Client: What is the starting design, and how does it sit?

Consultant: It is a nanobody against the nucleoid-associated protein Lbys_0026 from Cytophagales, or possibly one domain of it.

Target: MFDMMNKMRDMQNKMQEAQEKLGEITAEGESGGGMVKAKVNGKKELLSVVLEPELLKPEDAKITQDLIVAAVNNALRNVEEEAKAEMAKVTDGLLPKIPGFDLDSLFKK

Starting nanobody: QVQLQESGGGLVQAGGSLRLSCAASAALDDRYYMGWYRQAPGKERAAAAAALSESLRYAADSVKGRFTISRDNAKNTVYLQMNSLKPEDTAVYYCAAIDLSTGRPEYWGQGTQVTVSS

In silico complex, binder last:
Amino acid sequence: MFDMMNKMRDMQNKMQEAQEKLGEITAEGESGGGMVKAKVNGKKELLSVVLEPELLKPEDAKITQDLIVAAVNNALRNVEEEAKAEMAKVTDGLLPKIPGFDLDSLFKK
Amino acid sequence: QVQLQESGGGLVQAGGSLRLSCAASAALDDRYYMGWYRQAPGKERAAAAAALSESLRYAADSVKGRFTISRDNAKNTVYLQMNSLKPEDTAVYYCAAIDLSTGRPEYWGQGTQVTVSS
Repeated sequence: MFDMMNKMRDMQNKMQEAQEKLGEITAEGESGGGMVKAKVNGKKELLSVVLEPELLKPEDAKITQDLIVAAVNNALRNVEEEAKAEMAKVTDGLLPKIPGFDLDSLFKK
Repeated sequence: QVQLQESGGGLVQAGGSLRLSCAASAALDDRYYMGWYRQAPGKERAAAAAALSESLRYAADSVKGRFTISRDNAKNTVYLQMNSLKPEDTAVYYCAAIDLSTGRPEYWGQGTQVTVSS
């Protein structure tokens, strides 16, 4: 017979392992048609920002700041999708059929 | 709501020039900038050029030096001057208004076909 307590413990362990490995997942985002490119990891850490040199003028500071924010937020959105896909792979095959369970809840904003 | 209308597309021989226009139905506030995207047959829509401010302009590497974007604020219009056209520039060209804070196009034109014959 199915042992629910052991299955739930195994799922908790797999989810913790997946969360620890989130730092290995990366994604990029861009803004301004590619003038700003940002890279983040699955732990939501910003790894890099690359700017086109034309953005390094003081008179464009506000626009440049807005473009950086947009690129970083796009990268964060992209990595969230990648992390969801990776979490689904890690838990697939052992995940019990629980009505109302939603893997999306693992990634809080 | 803001509507964008492209014009100026057509058939042109390689090495030729074409000027696209995009008129906005109302002045866009400073949250937005205008630009041009293009979609070649079998390809995804991609940014070609944008005017982020009066002095700050973007052009994709594939068109840099050949395409120039400009603005007429009195007419709420942006232009794309396309010179030295190549057959690979053949695409539907879309005008877009892009939200600076999200980096995503919020308004699109209907598109205008540009065909460059060899």

Numbering runs sequentially along each chain, with no antibody scheme. The nanobody's CDR2 loop covers the target's Gly33, Met35 and nearby residues, while CDR3 meets a helix bearing Leu67, Asn74 and Arg77. All structures and binding changes here are computed predictions, not measurements.

Client: Each round modifies the best nanobody so far, the incumbent. The first combines Tyr33Thr in CDR1 with Leu52Asp and Tyr58Trp in CDR2. What do the old residues touch?

Consultant: Tyr33 grazes the target's Gly32 and Gly33, Leu52 rests on Met35, Ile63 and Leu67, and Tyr58 lies against Gly33 and Met35, hydrogen-bonding to the Gly33 backbone. The combination is predicted to weaken binding, and has no reliable pose. A charge on that hydrophobic patch may be costly, but no replacement is isolated.

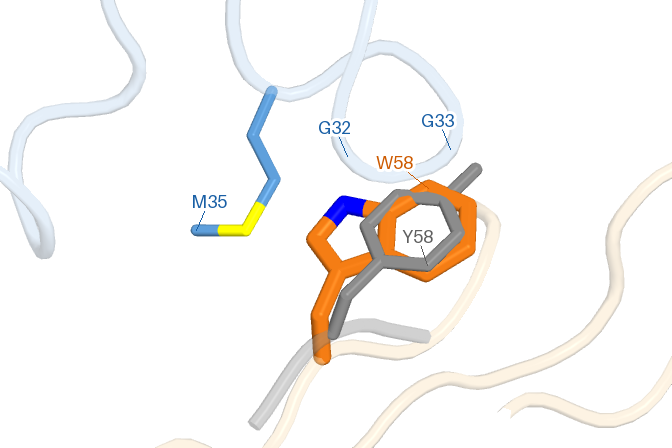
Tyr58Trp, laid onto the earlier pose near Gly32, Gly33 and Met35, with the old side chain gray, the new one orange and target residues blue. These views use one predicted model apiece and draw its polar contacts as dashes; the discussion ignores those that don't recur across predictions.

Client: What about Tyr58Phe alone, removing the hydroxyl from that ring beside the target's Gly33?

Consultant: Predicted binding stays about the same, so the start remains the incumbent. The hydroxyl seems dispensable, though the pose is too uncertain to describe.

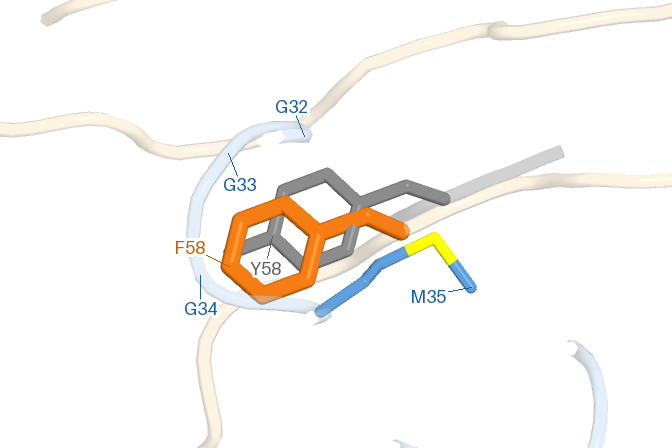
Tyr58Phe near target Gly33, Gly34 and Met35.

Client: And Tyr33Phe, where the tyrosine only brushes the target's glycine loop?

Consultant: This too is predicted to leave binding essentially unchanged, and is not kept. Phenylalanine settles against Gly32, suggesting the ring suffices here.

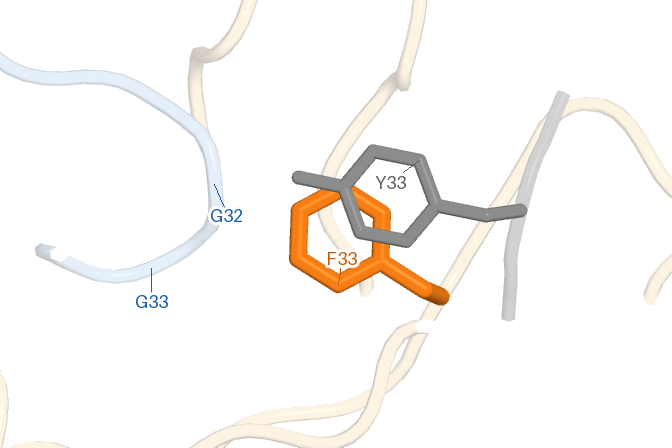
Tyr33Phe beside target Gly32 and Gly33.

Client: Next is Ser55Arg in CDR2. The serine hardly reaches the target's Lys57 and Asp60.

Consultant: It is predicted to strengthen binding, and becomes the incumbent. Arginine forms salt bridges with the target's Glu59 and Asp60, which probably outweigh repulsion from Lys57.

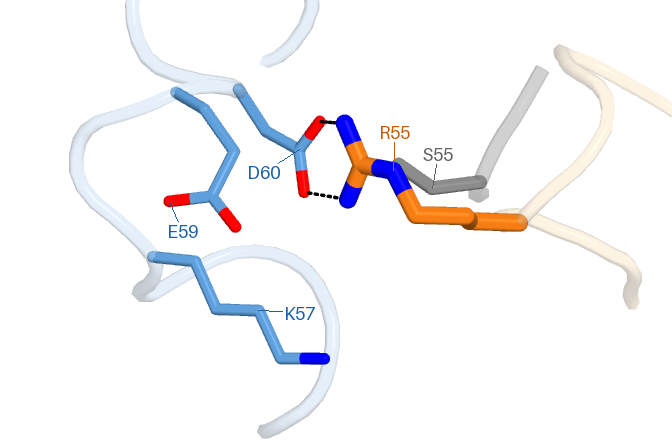
Ser55Arg among target Lys57, Glu59 and Asp60.

Client: How does Leu56Arg fare next door? That leucine contacts the target's Glu54, Leu55, Asp60 and Ile63.

Consultant: It is predicted to weaken binding and is dropped. No dependable pose emerges, but despite the nearby acids, this spot may need a hydrophobic side chain.

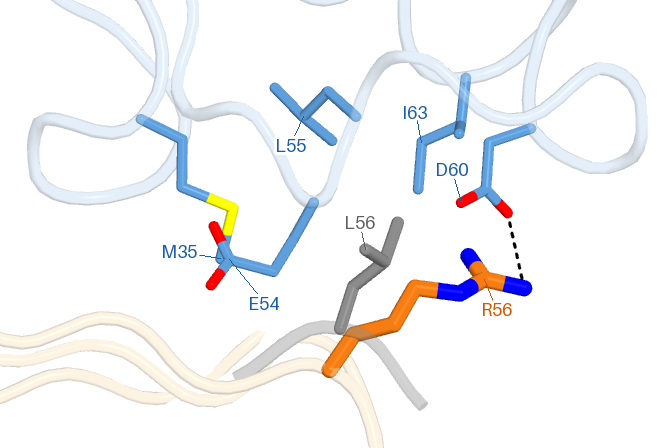
Leu56Arg near target Glu54, Leu55, Asp60 and Ile63.

Client: Then come Arg57Thr and Tyr58His. Arg57 has no stable partner, while Tyr58 now covers the target's Gly33, Gly34, Met35 and Glu52.

Consultant: The pair is predicted to strengthen binding and is carried forward. Thr57 skims Glu54, and His58 keeps those contacts except Gly33. The nanobody's Ala50 meets Gly32 and its framework Asp61 forms a salt bridge with Lys37, although its Thr102 loses a hydrogen bond to Asn74. The loop may seat better, but neither replacement can take sole credit.

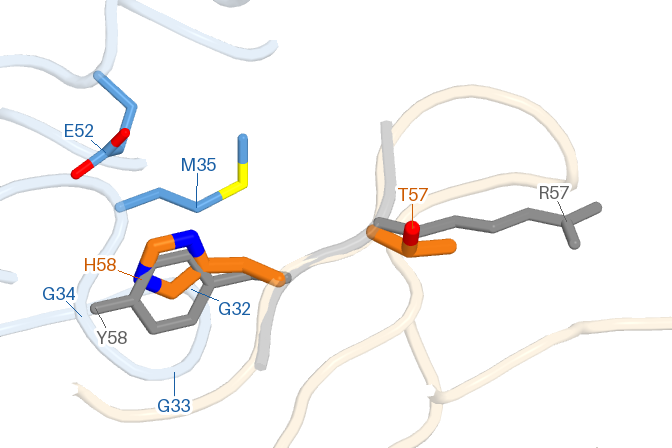
Tyr58His and Arg57Thr, with target Gly34, Met35 and Glu52.

Client: In CDR3, Ser101 makes only glancing contact with the target's Asp66, Val69 and Ala70. What does Ser101Val do?

Consultant: It is predicted to strengthen binding, giving a new incumbent. Valine rests on Asp66, and its backbone hydrogen-bonds to Asn73 and the Ala70 backbone. The nanobody's Thr102 and Gly103 gain backbone bonds to Arg77 and Asn74, while its Leu56 leaves Glu54 and Asp60. Branching near the backbone restricts flexibility, which plausibly holds CDR3 against the helix.

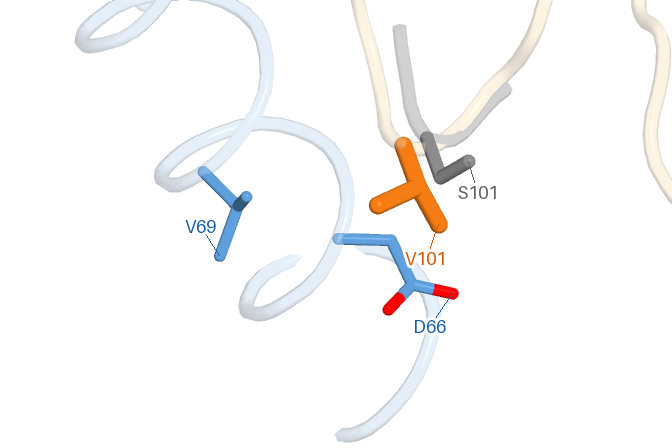
Ser101Val beside target Asp66 and Val69.

Client: Now take Asp29Ser, Leu52Ile and Leu56Ile together. Asp29 in CDR1 has no lasting contact, Leu52 touches the target's Met35, Ile63 and Leu67, and Leu56 touches Met35, Leu55 and Ile63.

Consultant: These are predicted to strengthen binding, and all are kept. Ser29 remains unengaged, Ile52 retains Met35 and Leu67, and Ile56 retains Met35 and Ile63. The contacts do not explain the gain or single out a replacement.

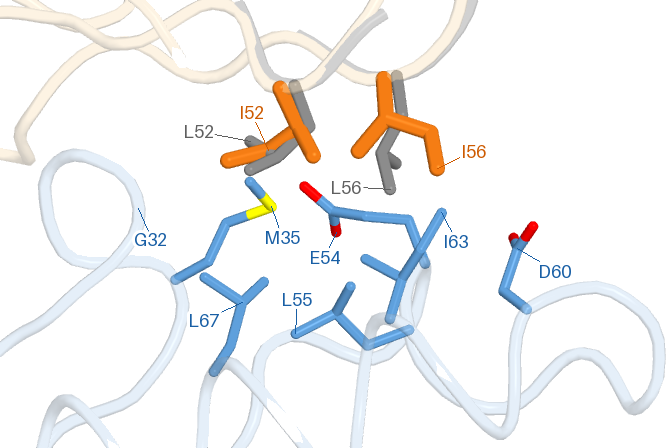
Leu52Ile and Leu56Ile around target Met35, Ile63 and Leu67.

Client: The next round is Leu100Phe in CDR3, where leucine leans on the target's Asp66 and Leu67.

Consultant: That is predicted to weaken binding, so leucine stays. Phenylalanine keeps both partners, but the nanobody's Val101 loses its Asp66 contact and its bond to Ala70. The ring may nudge the loop out of place.

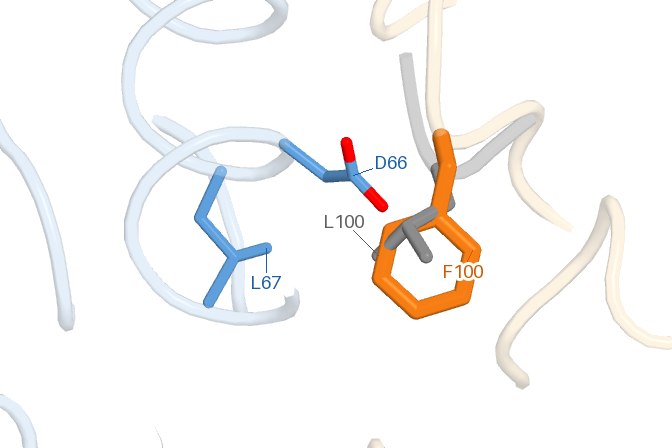
Leu100Phe against target Asp66 and Leu67.

Client: And Thr102Val? The threonine's backbone hydrogen-bonds to the target's Arg77.

Consultant: The replacement is predicted to weaken binding and is set aside. That bond survives, so the contacts offer no explanation. Valine has nearly the same shape, hinting that the hydroxyl matters.

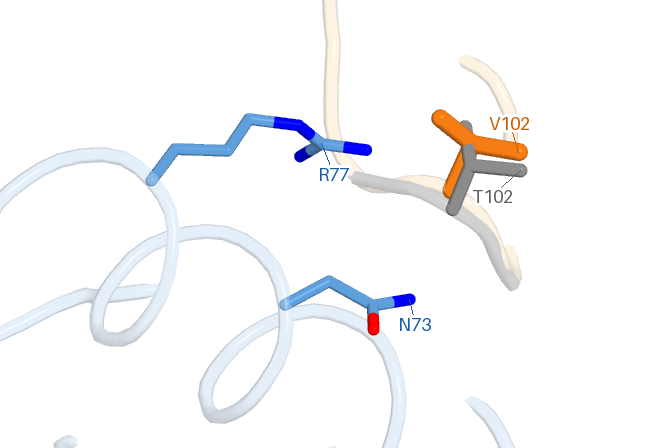
Thr102Val near target Asn73 and Arg77.

Client: What of Leu100Tyr with Arg104Tyr? Leu100 sits on the target's Asp66 and Leu67, and Arg104 lies against Arg77 despite their like charges.

Consultant: Together they are predicted to weaken binding greatly, and the incumbent stands. Tyr104 touches and hydrogen-bonds to Arg77, but Tyr100 only skims the helix. The nanobody's Ala50 leaves Gly32, and its Ile52 trades Met35 for Gly32. Poor ring fit at 100 would agree with the phenylalanine result, though either replacement could contribute.

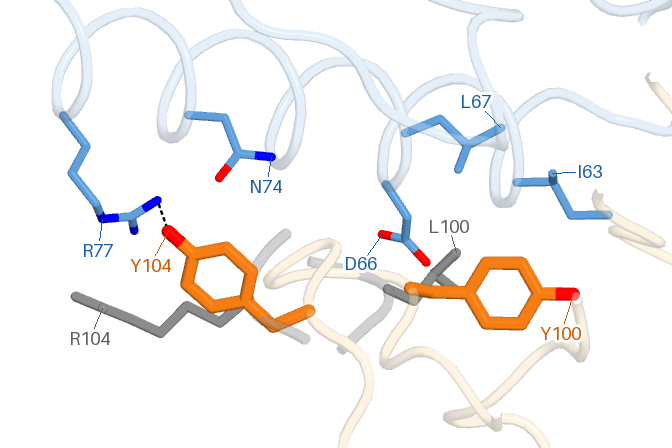
Leu100Tyr and Arg104Tyr, with target Asp66, Leu67 and Arg77.

Client: Next are Ile52Val, Arg55Met and Gly103Glu. Ile52 touches the target's Met35 and Leu67, Arg55 pairs with Asp60, and the Gly103 backbone bonds to Asn74.

Consultant: This set is predicted to weaken binding sharply and is discarded. Val52 keeps only Met35, Met55 finds no steady partner, and Glu103 meets Ser31 and the Gly32 backbone instead of Asn74. The salt bridge from the nanobody's Asp61 to Lys37 also goes. Any of these losses could matter.

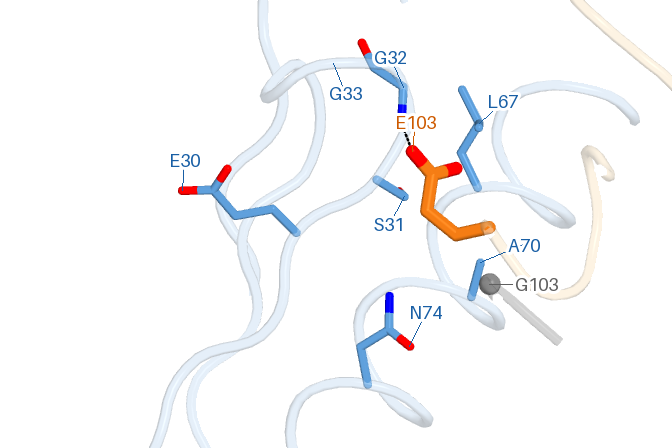
Gly103Glu near target Ser31, Gly32 and Asn74.

Client: Suppose Ile52Leu and Val101Ser restore the original residues. Ile52 lies on the target's Met35 and Leu67, while Val101 engages Asp66, Ala70 and Asn73.

Consultant: The double reversal is predicted to weaken binding substantially and is not adopted. Leu52 keeps both contacts, but Ser101 merely brushes the helix, and the backbone bonds from nanobody positions 101 to 103 vanish. That points toward position 101, matching its earlier solo result, without clearing 52.

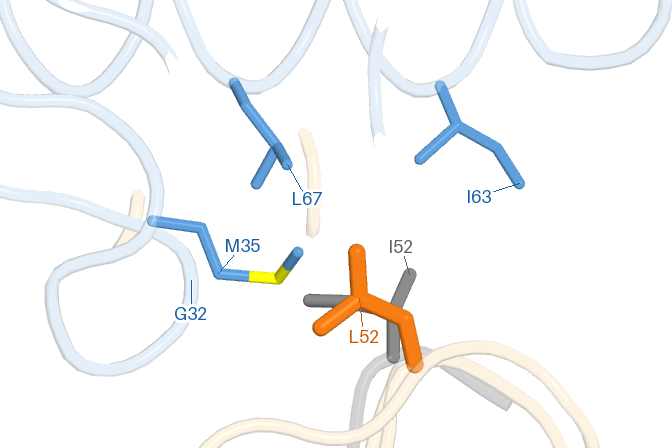
Ile52Leu among target Gly32, Met35, Ile63 and Leu67.

Client: By now Tyr33 rests on the target's Gly32 and hydrogen-bonds to its backbone. What happens with Tyr33Lys?

Consultant: It is predicted to weaken binding severely, so tyrosine stays. The pose is unreliable, but since phenylalanine is tolerated earlier, a flat ring probably suits this glycine loop better than a flexible, charged chain.

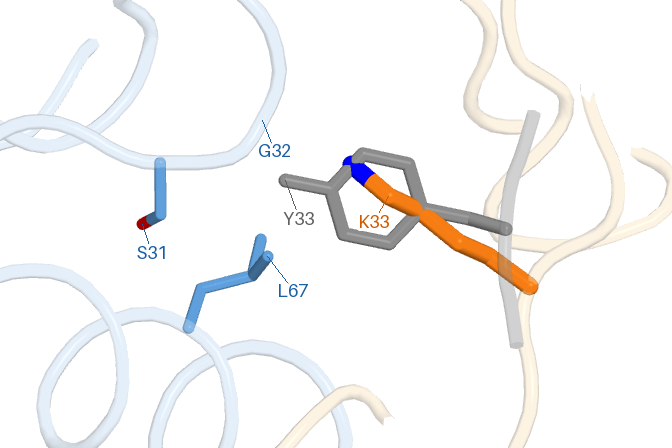
Tyr33Lys near target Ser31, Gly32 and Leu67.

Client: How about Thr57Val, where threonine just grazes the target's Glu54?

Consultant: Predicted binding hardly moves, and the incumbent holds. Valine grazes Glu54 too, so this position seems peripheral.

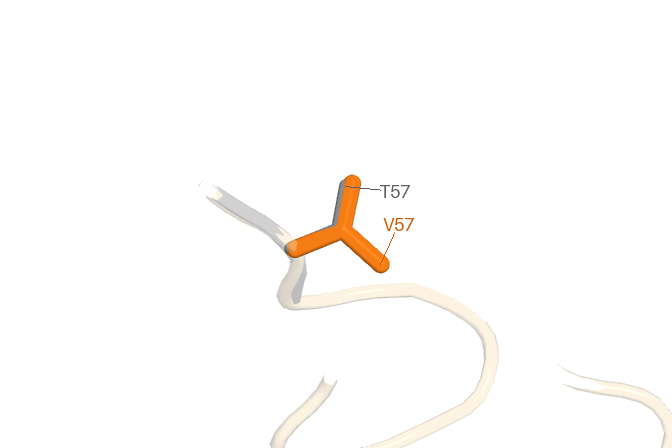
Thr57Val, with no target residue close enough to draw.

Client: Another round tries Thr102His, at the residue whose backbone bonds to the target's Arg77.

Consultant: Histidine is predicted to weaken binding and is not kept. The Arg77 bond persists, but the nanobody's Val101 loses its bond to Asn73. Given the valine result, this position may need both small size and polarity.

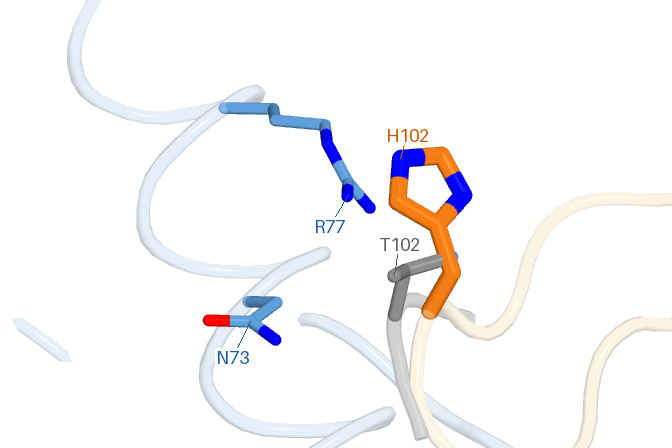
Thr102His beside target Asn73 and Arg77.

Client: Consider Ile52Arg, Arg55Leu and Thr57Val. The old residues respectively cover the target's Met35 and Leu67, pair with Asp60, and skim Glu54.

Consultant: The trio is predicted to weaken binding drastically and is dropped, with no trustworthy pose. Thr57Val alone is neutral, so suspicion falls on charging the hydrophobic contact at 52, losing the salt bridge at 55, or both.

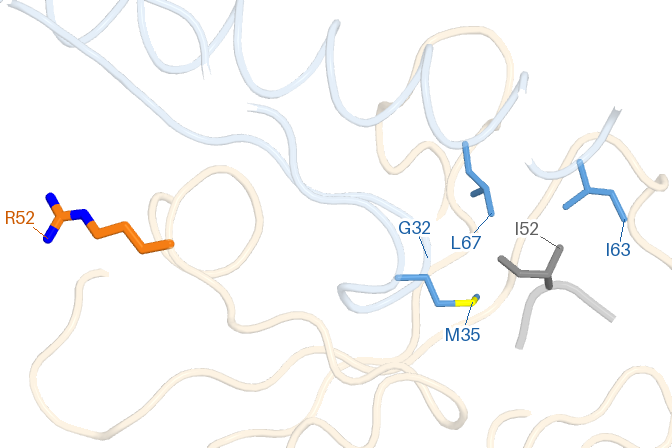
Ile52Arg, laid onto the earlier pose near target Met35, Ile63 and Leu67.

Client: What about Leu100Ile with Arg104Met? Leu100 contacts the target's Asp66 and Leu67, and Arg104 adjoins Arg77.

Consultant: They are predicted to weaken binding, so neither is retained. The packing partners remain and the like-charge pairing disappears, leaving the decline unexplained by contacts.

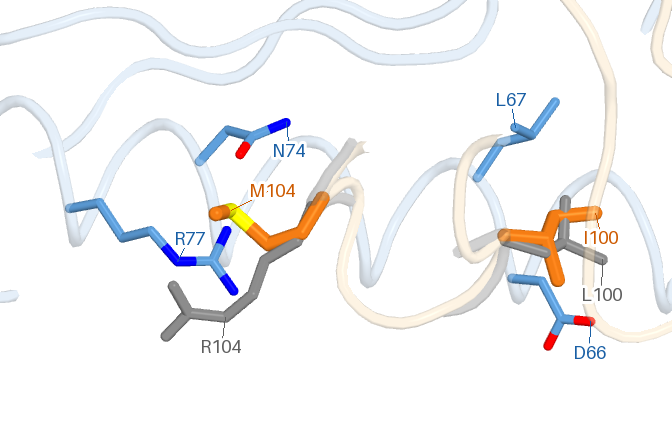
Leu100Ile and Arg104Met, with target Asp66, Leu67 and Arg77.

Client: And Val101Ile, where valine touches the target's Asp66 and bonds through its backbone to Ala70 and Asn73?

Consultant: It is predicted to leave binding about level, so valine stays. Isoleucine preserves those interactions, probably because it branches in the same place.

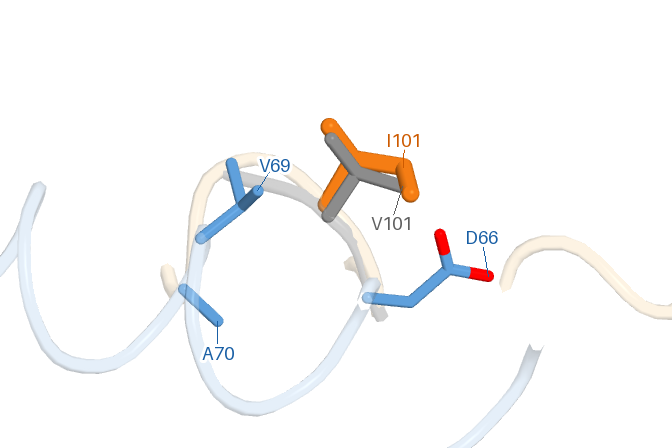
Val101Ile against target Asp66, Val69 and Ala70.

Client: Which design comes out best?

Consultant: The incumbent carrying Asp29Ser, Leu52Ile, Ser55Arg, Leu56Ile, Arg57Thr, Tyr58His and Ser101Val. It is predicted to bind far more strongly than the start, with a confidently modelled interface.

Final nanobody: QVQLQESGGGLVQAGGSLRLSCAASAALSDRYYMGWYRQAPGKERAAAAAAISERITHAADSVKGRFTISRDNAKNTVYLQMNSLKPEDTAVYYCAAIDLVTGRPEYWGQGTQVTVSS

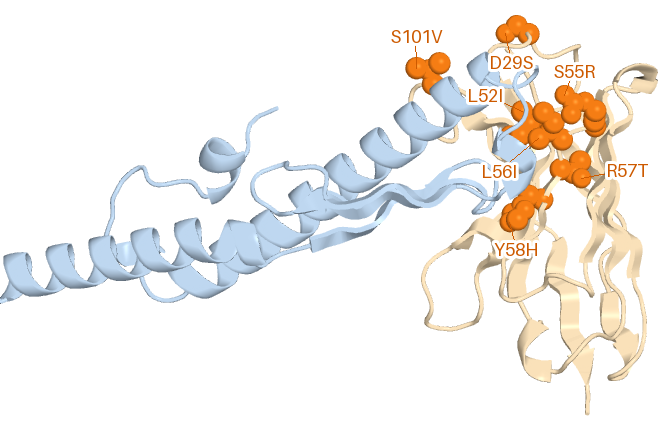
The final complex, with the target pale blue, the nanobody pale orange and side chains differing from the start as orange spheres.

Client: So what does this target want from a binder?

Consultant: The predictions favor hydrophobic side chains at nanobody positions 52 and 56, here isoleucines, over the target's Met35, Ile63 and Leu67. Around them, they favor arginine at 55 reaching Asp60 and an aromatic ring at 33 against Gly32. His58 lies on Gly34 and Met35 and hydrogen-bonds to Glu54, while the nanobody's framework Asp61 and Lys64 pair with Lys37 and Glu52.

In CDR3, they favor leucine at 100, valine or isoleucine at 101, threonine at 102 and glycine at 103, presenting the backbone to the target's Ala70, Asn73, Asn74 and Arg77. They disfavor lysine at 33, arginine at 56, phenylalanine at 100, serine at 101, and valine or histidine at 102. Charge at 52 and replacing the nanobody's Gly103 or Arg104 also look unpromising, though that evidence comes only from combined replacements.